Mutating a nanobody against the hydrogenase-2 operon protein HybG

The target is HybG from Fodinibacter luteus: MCLGEIAQIVTVGPGREAVARGTSRVLELSLITLDEPVRPGDWVVVHSGFALSRLEPDEAREALALREAAPGPTPDPPMKGSA

The starting binder is a nanobody (VHH): QVQLVESGGGLVQAGGSLRLSCAVSGRTSNILLIGWFRQAPGKEREFVATIIVIGDVPLYADSVKGRFTISRDTAKNMVFLQMNSLKIEDTALYYCAVRPRGGRTFELTEGNFDYWGQGTQVTVSS

Predicted starting complex, target first:
């Protein structure tokens, strides 16, 4: 998986466009390269203004942990030692 | 290409309310964000609130969340900032600002907004 920017969809517009939010940034995205629908609240991997893939919640937590940044809407990383 | 005129500033007591207006004219079909920044003396302009035009979704700075509400009247090309429970630290010159579509990733900082009004003063007294 690419370690591109991880962002949470805020709104989806017409014409395969969306706006998402990272930890401190807003992302104006194209969804043209994504082969699945997204909704507000979904997490995506972003590169060069394109949403490349949608992440499941567990995937998003793991990806954010690798970046060592505080997540915007997620309060805490997964607890150590949980199964 | 976009002109912005703020109004509604003034003097208000702490705990009070004030409503700012921004008239937006010119080339309005290419707007991504319309919002508000503020600048207190000796400080940089800081983000307050914006509406994402796609879906009319508001975003707020943490310092104003729950107290300020941004809204838009698309038919009149007006954006409003309702400021409730005002605090002395809200004293600032408030600017309406626009970011057009076509950007990429950006922070909500003054350098990432292209068009600005002249500002309207809000003074909160104790």
């Amino acid at each position: 998986m690419c370690l591109g920017e991880i962002a949470q969809i805020v709104t989806v517009g017409p014409g395969r466009e969306a706006v998402a939010r990272g930890t401190s940034r807003v992302l104006e995205l194209s969804l043209i390269t994504l082969d699945e629908p997204v909704r507000p609240g979904d997490w995506v991997v972003v590169h060069s203004g394109f949403a490349l893939s949608r992440l499941e919640p567990d995937e998003a937590r793991e990806a954010l942990a690798l970046r060592e940044a505080a997540p915007g809407p997620t309060p805490d990383p997964p607890m150590k030692g949980s199964a | 290409q976009v002109q912005l005129v703020e109004s509604g500033g003034g003097l208000v007591q702490a705990g009070g309310s004030l409503r700012l207006s921004c008239a937006v004219s010119g080339r309005t079909s290419n707007i991504l964000l319309i919002g508000w920044f503020r600048q207190a003396p000796g400080k940089e302009r800081e983000f307050v609130a914006t509406i994402i035009v796609i879906g009319d979704v508001p975003l707020y700075a943490d310092s104003v969340k729950g107290r300020f509400t941004i809204s838009r009247d698309t038919a009149k090309n007006m954006v409003f900032l309702q400021m409730n429970s005002l605090k002395i630290e809200d004293t600032a010159l408030y600017y309406c600002a626009v970011r057009p579509r076509g950007g990429r990733t950006f922070e909500l900082t003054e350098g990432n907004f292209d068009y600005w009004g002249q500002g309207t003063q809000v003074t909160v007294s104790s």

The site lies mostly on strands of the target, in the stretch from V10 to E28. Residues are numbered sequentially along each chain, without an antibody numbering scheme. Every structure and every binding outcome described here is computed, and none is measured.

All three binding loops of the nanobody take part. In CDR1, L32 rests against target E28. In CDR2, I52, I54 and V57 cover a patch made of target V10, T11, E17 and V19. In CDR3, R101 forms a salt bridge with target E17, G102 and G103 make backbone hydrogen bonds to target E28, and residues 105 to 108 run alongside target R25, V26 and L27.

The first design, I54M+E107T, is predicted to improve binding over the start. Binder I54 lies against target T11 and E17, with a backbone hydrogen bond to T11. Methionine keeps these contacts and also reaches target V12, G13, A18 and V19. In CDR3, E107 rests against target R25, whereas threonine only grazes S24 and R25. The wider coverage by the long, flexible methionine is a plausible source of the gain, but the mutations arrive together and neither can take the credit alone. Both are carried forward.

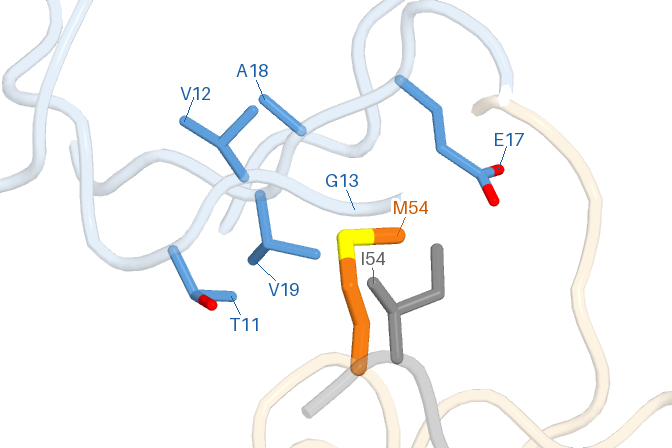
Binder mutation I54M, with the old side chain in gray, the new one in orange, and target T11, V12, G13, E17, A18 and V19 in blue. In every panel, a dashed line is a polar contact in that particular model; the text counts only contacts that most of the models share.

G102R, in CDR3, leaves predicted binding about level with the best design so far. Arginine makes the same backbone hydrogen bond to target E28 as glycine does. A positive side chain near a glutamate might be expected to add a salt bridge, but none appears, and G102 stays.

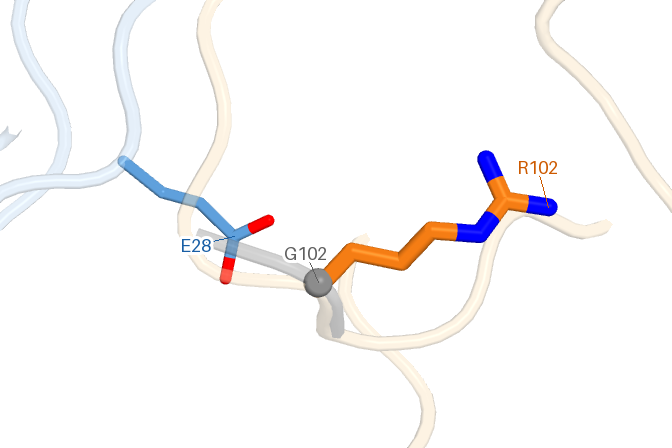
Binder mutation G102R beside target E28.

L108E comes out far behind in the prediction. This CDR3 leucine makes a hydrophobic contact with target V26, and with glutamate in its place the binder has no reliable modelled position on the target. A likely reason is that a carboxylate pressed against valine gives up water and gains no polar partner in return.

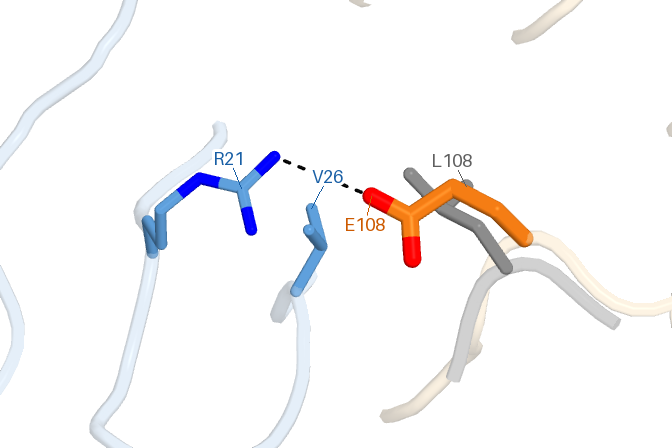
Binder mutation L108E with target R21 and V26.

P58V+R101Q is predicted to impair binding severely. Binder P58, in CDR2, has no consistent contact with the target, while R101 pairs with target E17. The double mutant gives no trustworthy complex to inspect. Neutral glutamine cannot form the salt bridge, and replacing proline may alter the shape of CDR2, but this design cannot separate the two effects.

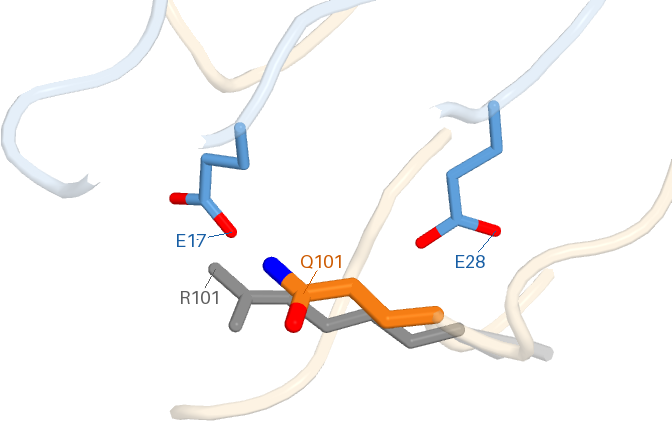
Binder mutation R101Q with target E17 and E28.

R101P, made alone, comes out behind the best design so far in the prediction. The salt bridge to target E17 gives way to a glancing contact with target E28, and the binder shifts on the site. Proline both removes the charge and restricts the backbone, so either could contribute.

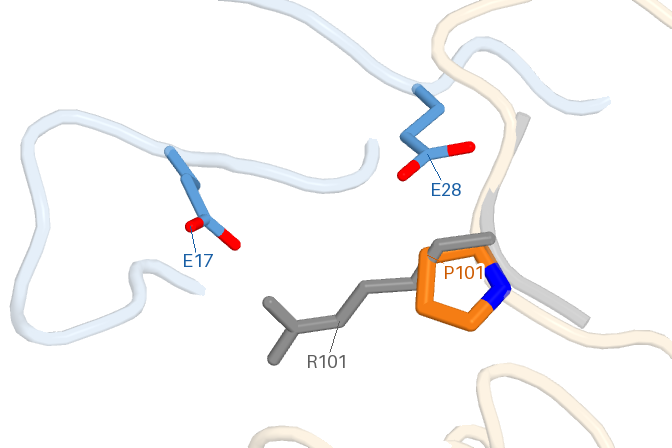
Target E17 and E28 around binder mutation R101P.

L108V is predicted to impair binding greatly. Valine still touches target V26, as leucine does, so the contacts alone do not explain the loss. Being shorter and branched closer to the backbone, it may fill the space less well. Taken with L108E, the result suggests that this position depends on the shape of leucine as well as its nonpolar character.

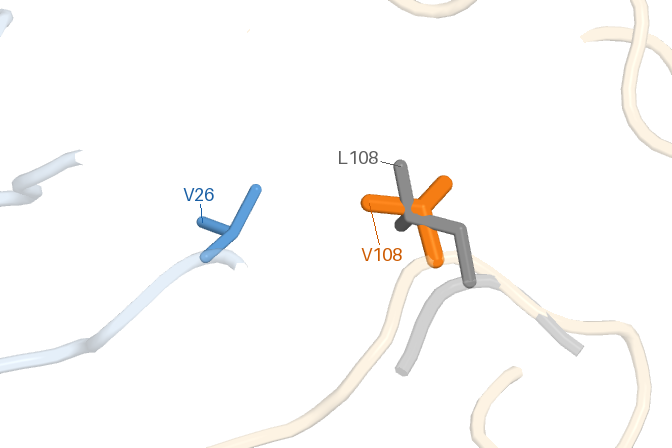
Binder mutation L108V beside target V26.

I52T, in CDR2, falls far behind in the prediction. Isoleucine sits against target V10 and V19, while threonine keeps V19 and trades V10 for T11. The binder moves, and its M54 loses contact with target V12. A smaller side chain bearing a hydroxyl is probably a poor match for the valines, and the disturbance reaches beyond the mutated residue.

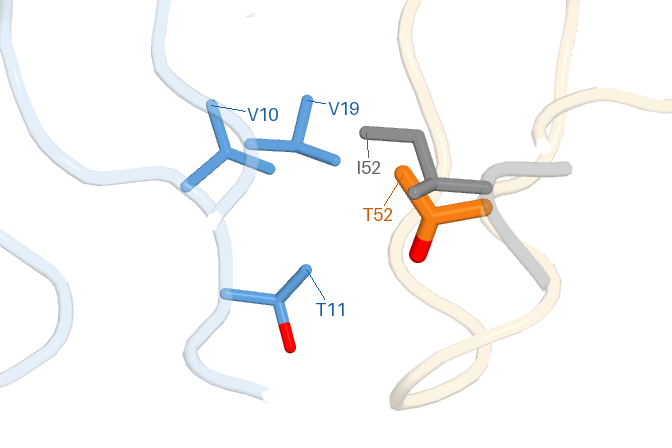
Binder mutation I52T with target V10, T11 and V19.

F106L is predicted to impair binding by a wide margin. Binder F106, in CDR3, lies against target V26, and the two backbones share a hydrogen bond. With leucine, the binder cannot be placed with confidence. Leucine has the same backbone groups, so the inference is that the aromatic ring matters, either by covering the valine or by holding the loop where the bond can form.

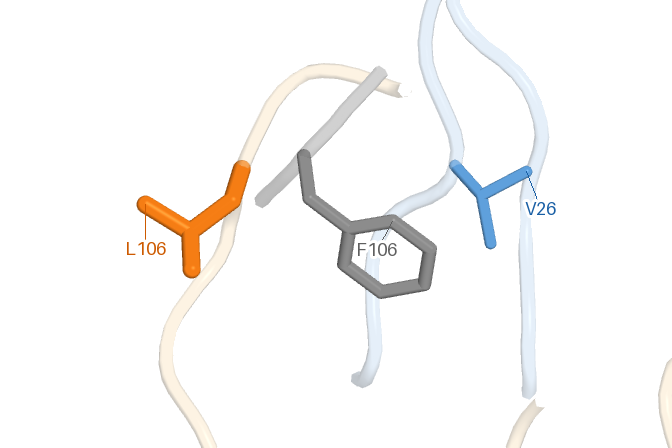
Binder mutation F106L beside target V26.

T107V makes no appreciable difference to predicted binding. Threonine only brushes target S24 and R25, whereas valine settles against R25. Elsewhere, binder M54 loses its contact with target V12. The two side chains are similar in size and shape, and the hydroxyl appears to be dispensable. The best design so far remains I54M+E107T.

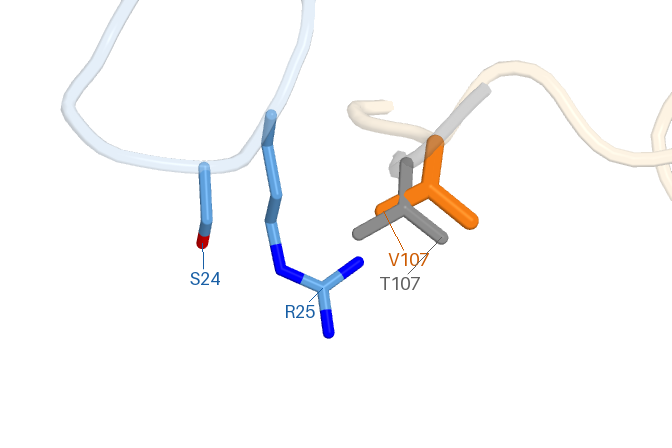
Binder mutation T107V with target S24 and R25.

With G55K+G103D, the design comes out far behind in the prediction. Binder G55, in CDR2, lightly touches target T11, and G103, in CDR3, makes a backbone hydrogen bond to target E28. No dependable arrangement is found for the mutant. Aspartate could be repelled by that glutamate, and either glycine may allow a backbone shape that other residues resist. The loss cannot be assigned to one mutation.

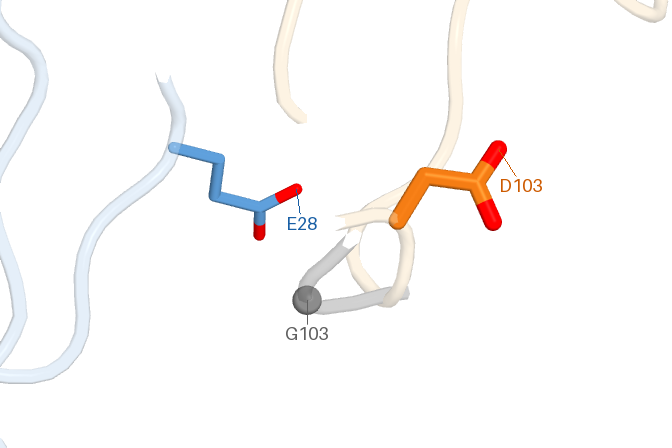
Binder mutation G103D beside target E28.

R101Y is predicted to impair binding. Tyrosine is large enough to lie against target E17 and E28, but it has no positive charge with which to replace the salt bridge to E17. Every design that replaces R101 has lost ground, which suggests that the charge pairing is worth more here than simple contact.

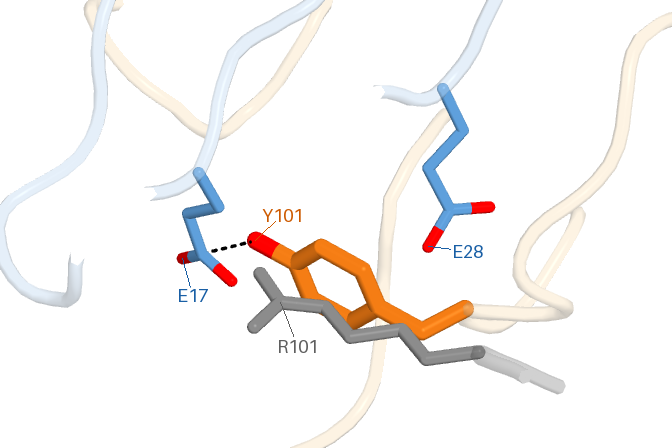
Binder mutation R101Y with target E17 and E28.

M54N trails the best design so far by a long way in the prediction. Methionine spreads over target T11 to G13 and E17 to V19, while asparagine leaves the binder without a convincing placement. Its short, polar side chain probably cannot supply the nonpolar surface that both isoleucine and methionine offer.

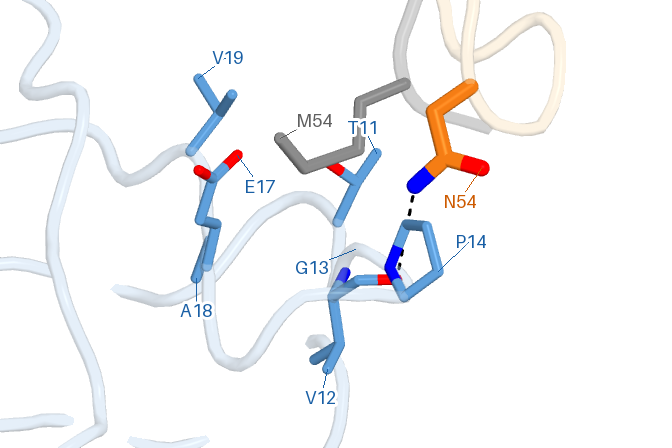
Binder mutation M54N with target T11 to P14 and E17 to V19.

V57A, in CDR2, comes out ahead in the prediction. Valine touches target V10 and T11. Alanine keeps only T11, but binder L59 now comes to rest against target V10. Trimming the side chain may let its neighbour approach the target, so a contact lost at one position is recovered at another. V57A joins I54M+E107T in the best design so far.

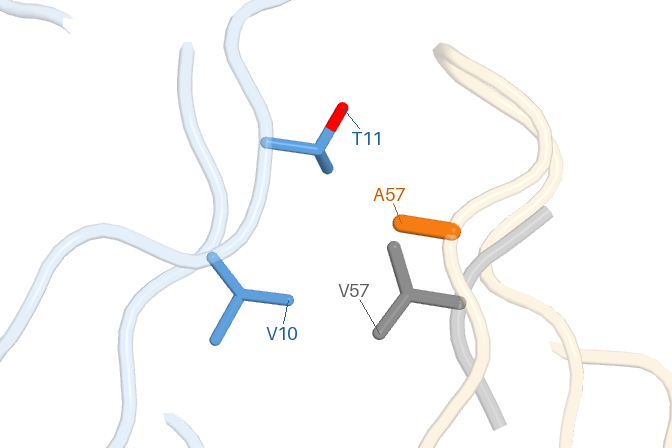
Binder mutation V57A with target V10 and T11.

G55Y is predicted to impair binding sharply. Glycine makes only a marginal contact with target T11, yet the tyrosine variant yields no reliable complex. There may be no room for a large side chain, or the loop may need the backbone freedom of glycine. Either explanation also fits the earlier design containing G55K.

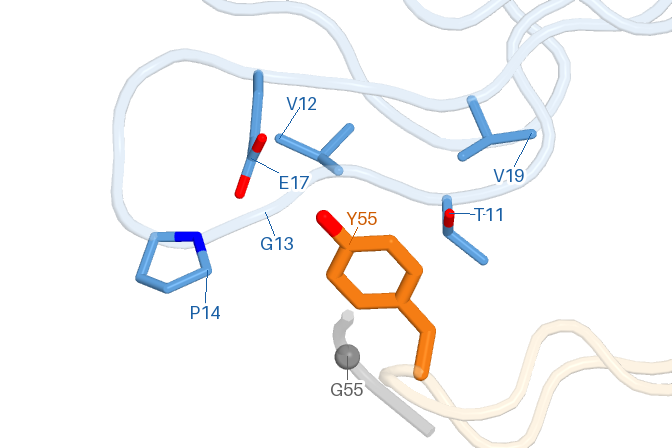
Binder mutation G55Y with target T11 to P14, E17 and V19.

L32Y, in CDR1, comes out far behind in the prediction. Tyrosine touches target E28 just as leucine does, but the binder changes position. Its Y60 gains a backbone hydrogen bond to target R21, while R101 loses the salt bridge to target E17 and G102 loses the hydrogen bond to target E28. The bulkier ring seems to displace CDR3 from its partners, at a cost the new bond does not repay.

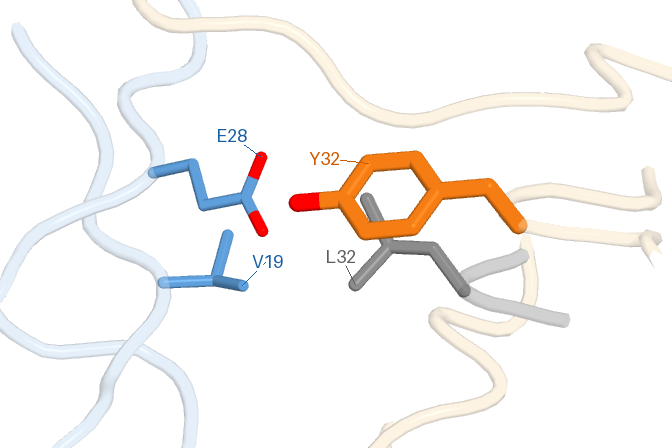
Binder mutation L32Y with target V19 and E28.

F106L, now made on the design carrying V57A, is again predicted to impair binding severely. Where phenylalanine provides packing and a backbone hydrogen bond to target V26, leucine once more leaves the complex poorly defined. The change in CDR2 does not appear to lessen the need for F106.

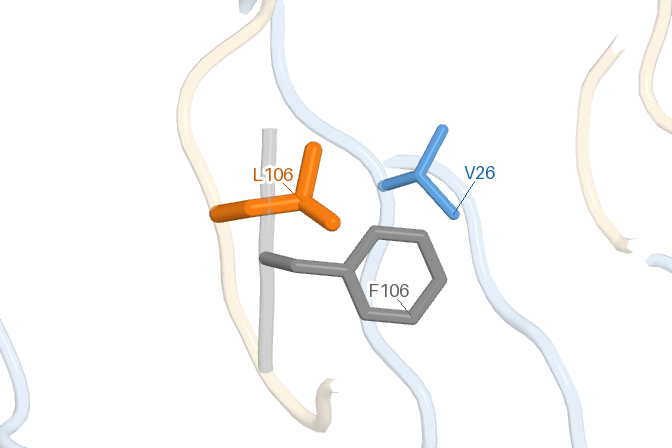
Target V26 beside binder mutation F106L.

T105S, in CDR3, is predicted to improve binding. Threonine lies against target R25 and L27, and serine exchanges that packing for a hydrogen bond to R25. Both residues carry a hydroxyl, but serine lacks the adjoining methyl group and may be freer to adopt a good bonding geometry. The mutation is kept.

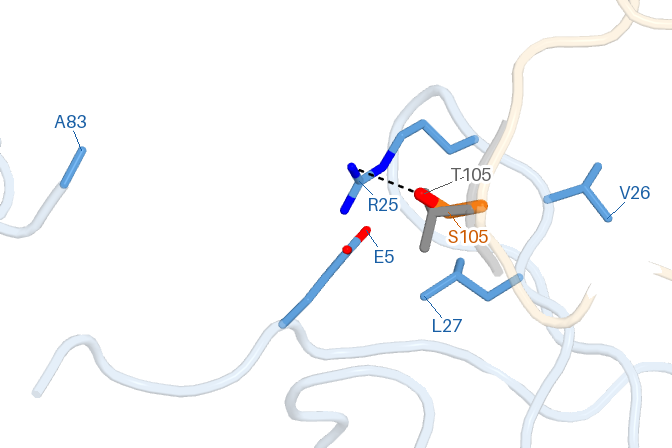
Binder mutation T105S with target residues including R25, V26 and L27.

The best design overall is I54M+V57A+T105S+E107T, with this sequence: QVQLVESGGGLVQAGGSLRLSCAVSGRTSNILLIGWFRQAPGKEREFVATIIVMGDAPLYADSVKGRFTISRDTAKNMVFLQMNSLKIEDTALYYCAVRPRGGRSFTLTEGNFDYWGQGTQVTVSS

It comes out far ahead of the starting nanobody in the prediction, although confidence in its modelled interface is only moderate. That interface includes a hydrogen bond between the backbones of binder R104 and target E28, and binder L59 touches target R21 as well as V10. The framework residue K65 also lies near target R21, a meeting of like charges that none of the mutations tests.

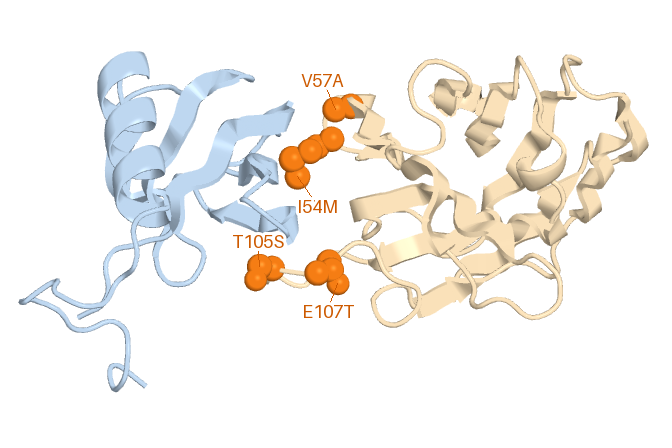
The whole final complex, with the target in pale blue, the binder in pale orange and the side chains that differ from the start as orange spheres.

Against this face of HybG, the predictions favor nonpolar CDR2 side chains over the patch around target V10, T11 and V19. That means isoleucine at binder position 52, methionine at 54 and a small alanine at 57, with L59 alongside and glycine retained at 55. In CDR3 they favor arginine at 101 to pair with target E17, backbone hydrogen bonds from residues 102 to 104 to target E28, serine at 105 to bond with target R25, and F106 and L108 against target V26. Binder position 102 tolerates arginine, and 107 accepts threonine or valine about equally.

The predictions disfavor polar or charged replacements at binder positions 52, 54 and 108, loss of the positive charge at 101, and added bulk at 32 or 55. They also argue against smaller hydrophobic residues at 106 and 108, where the target appears to need a particular size and shape as well as a nonpolar surface.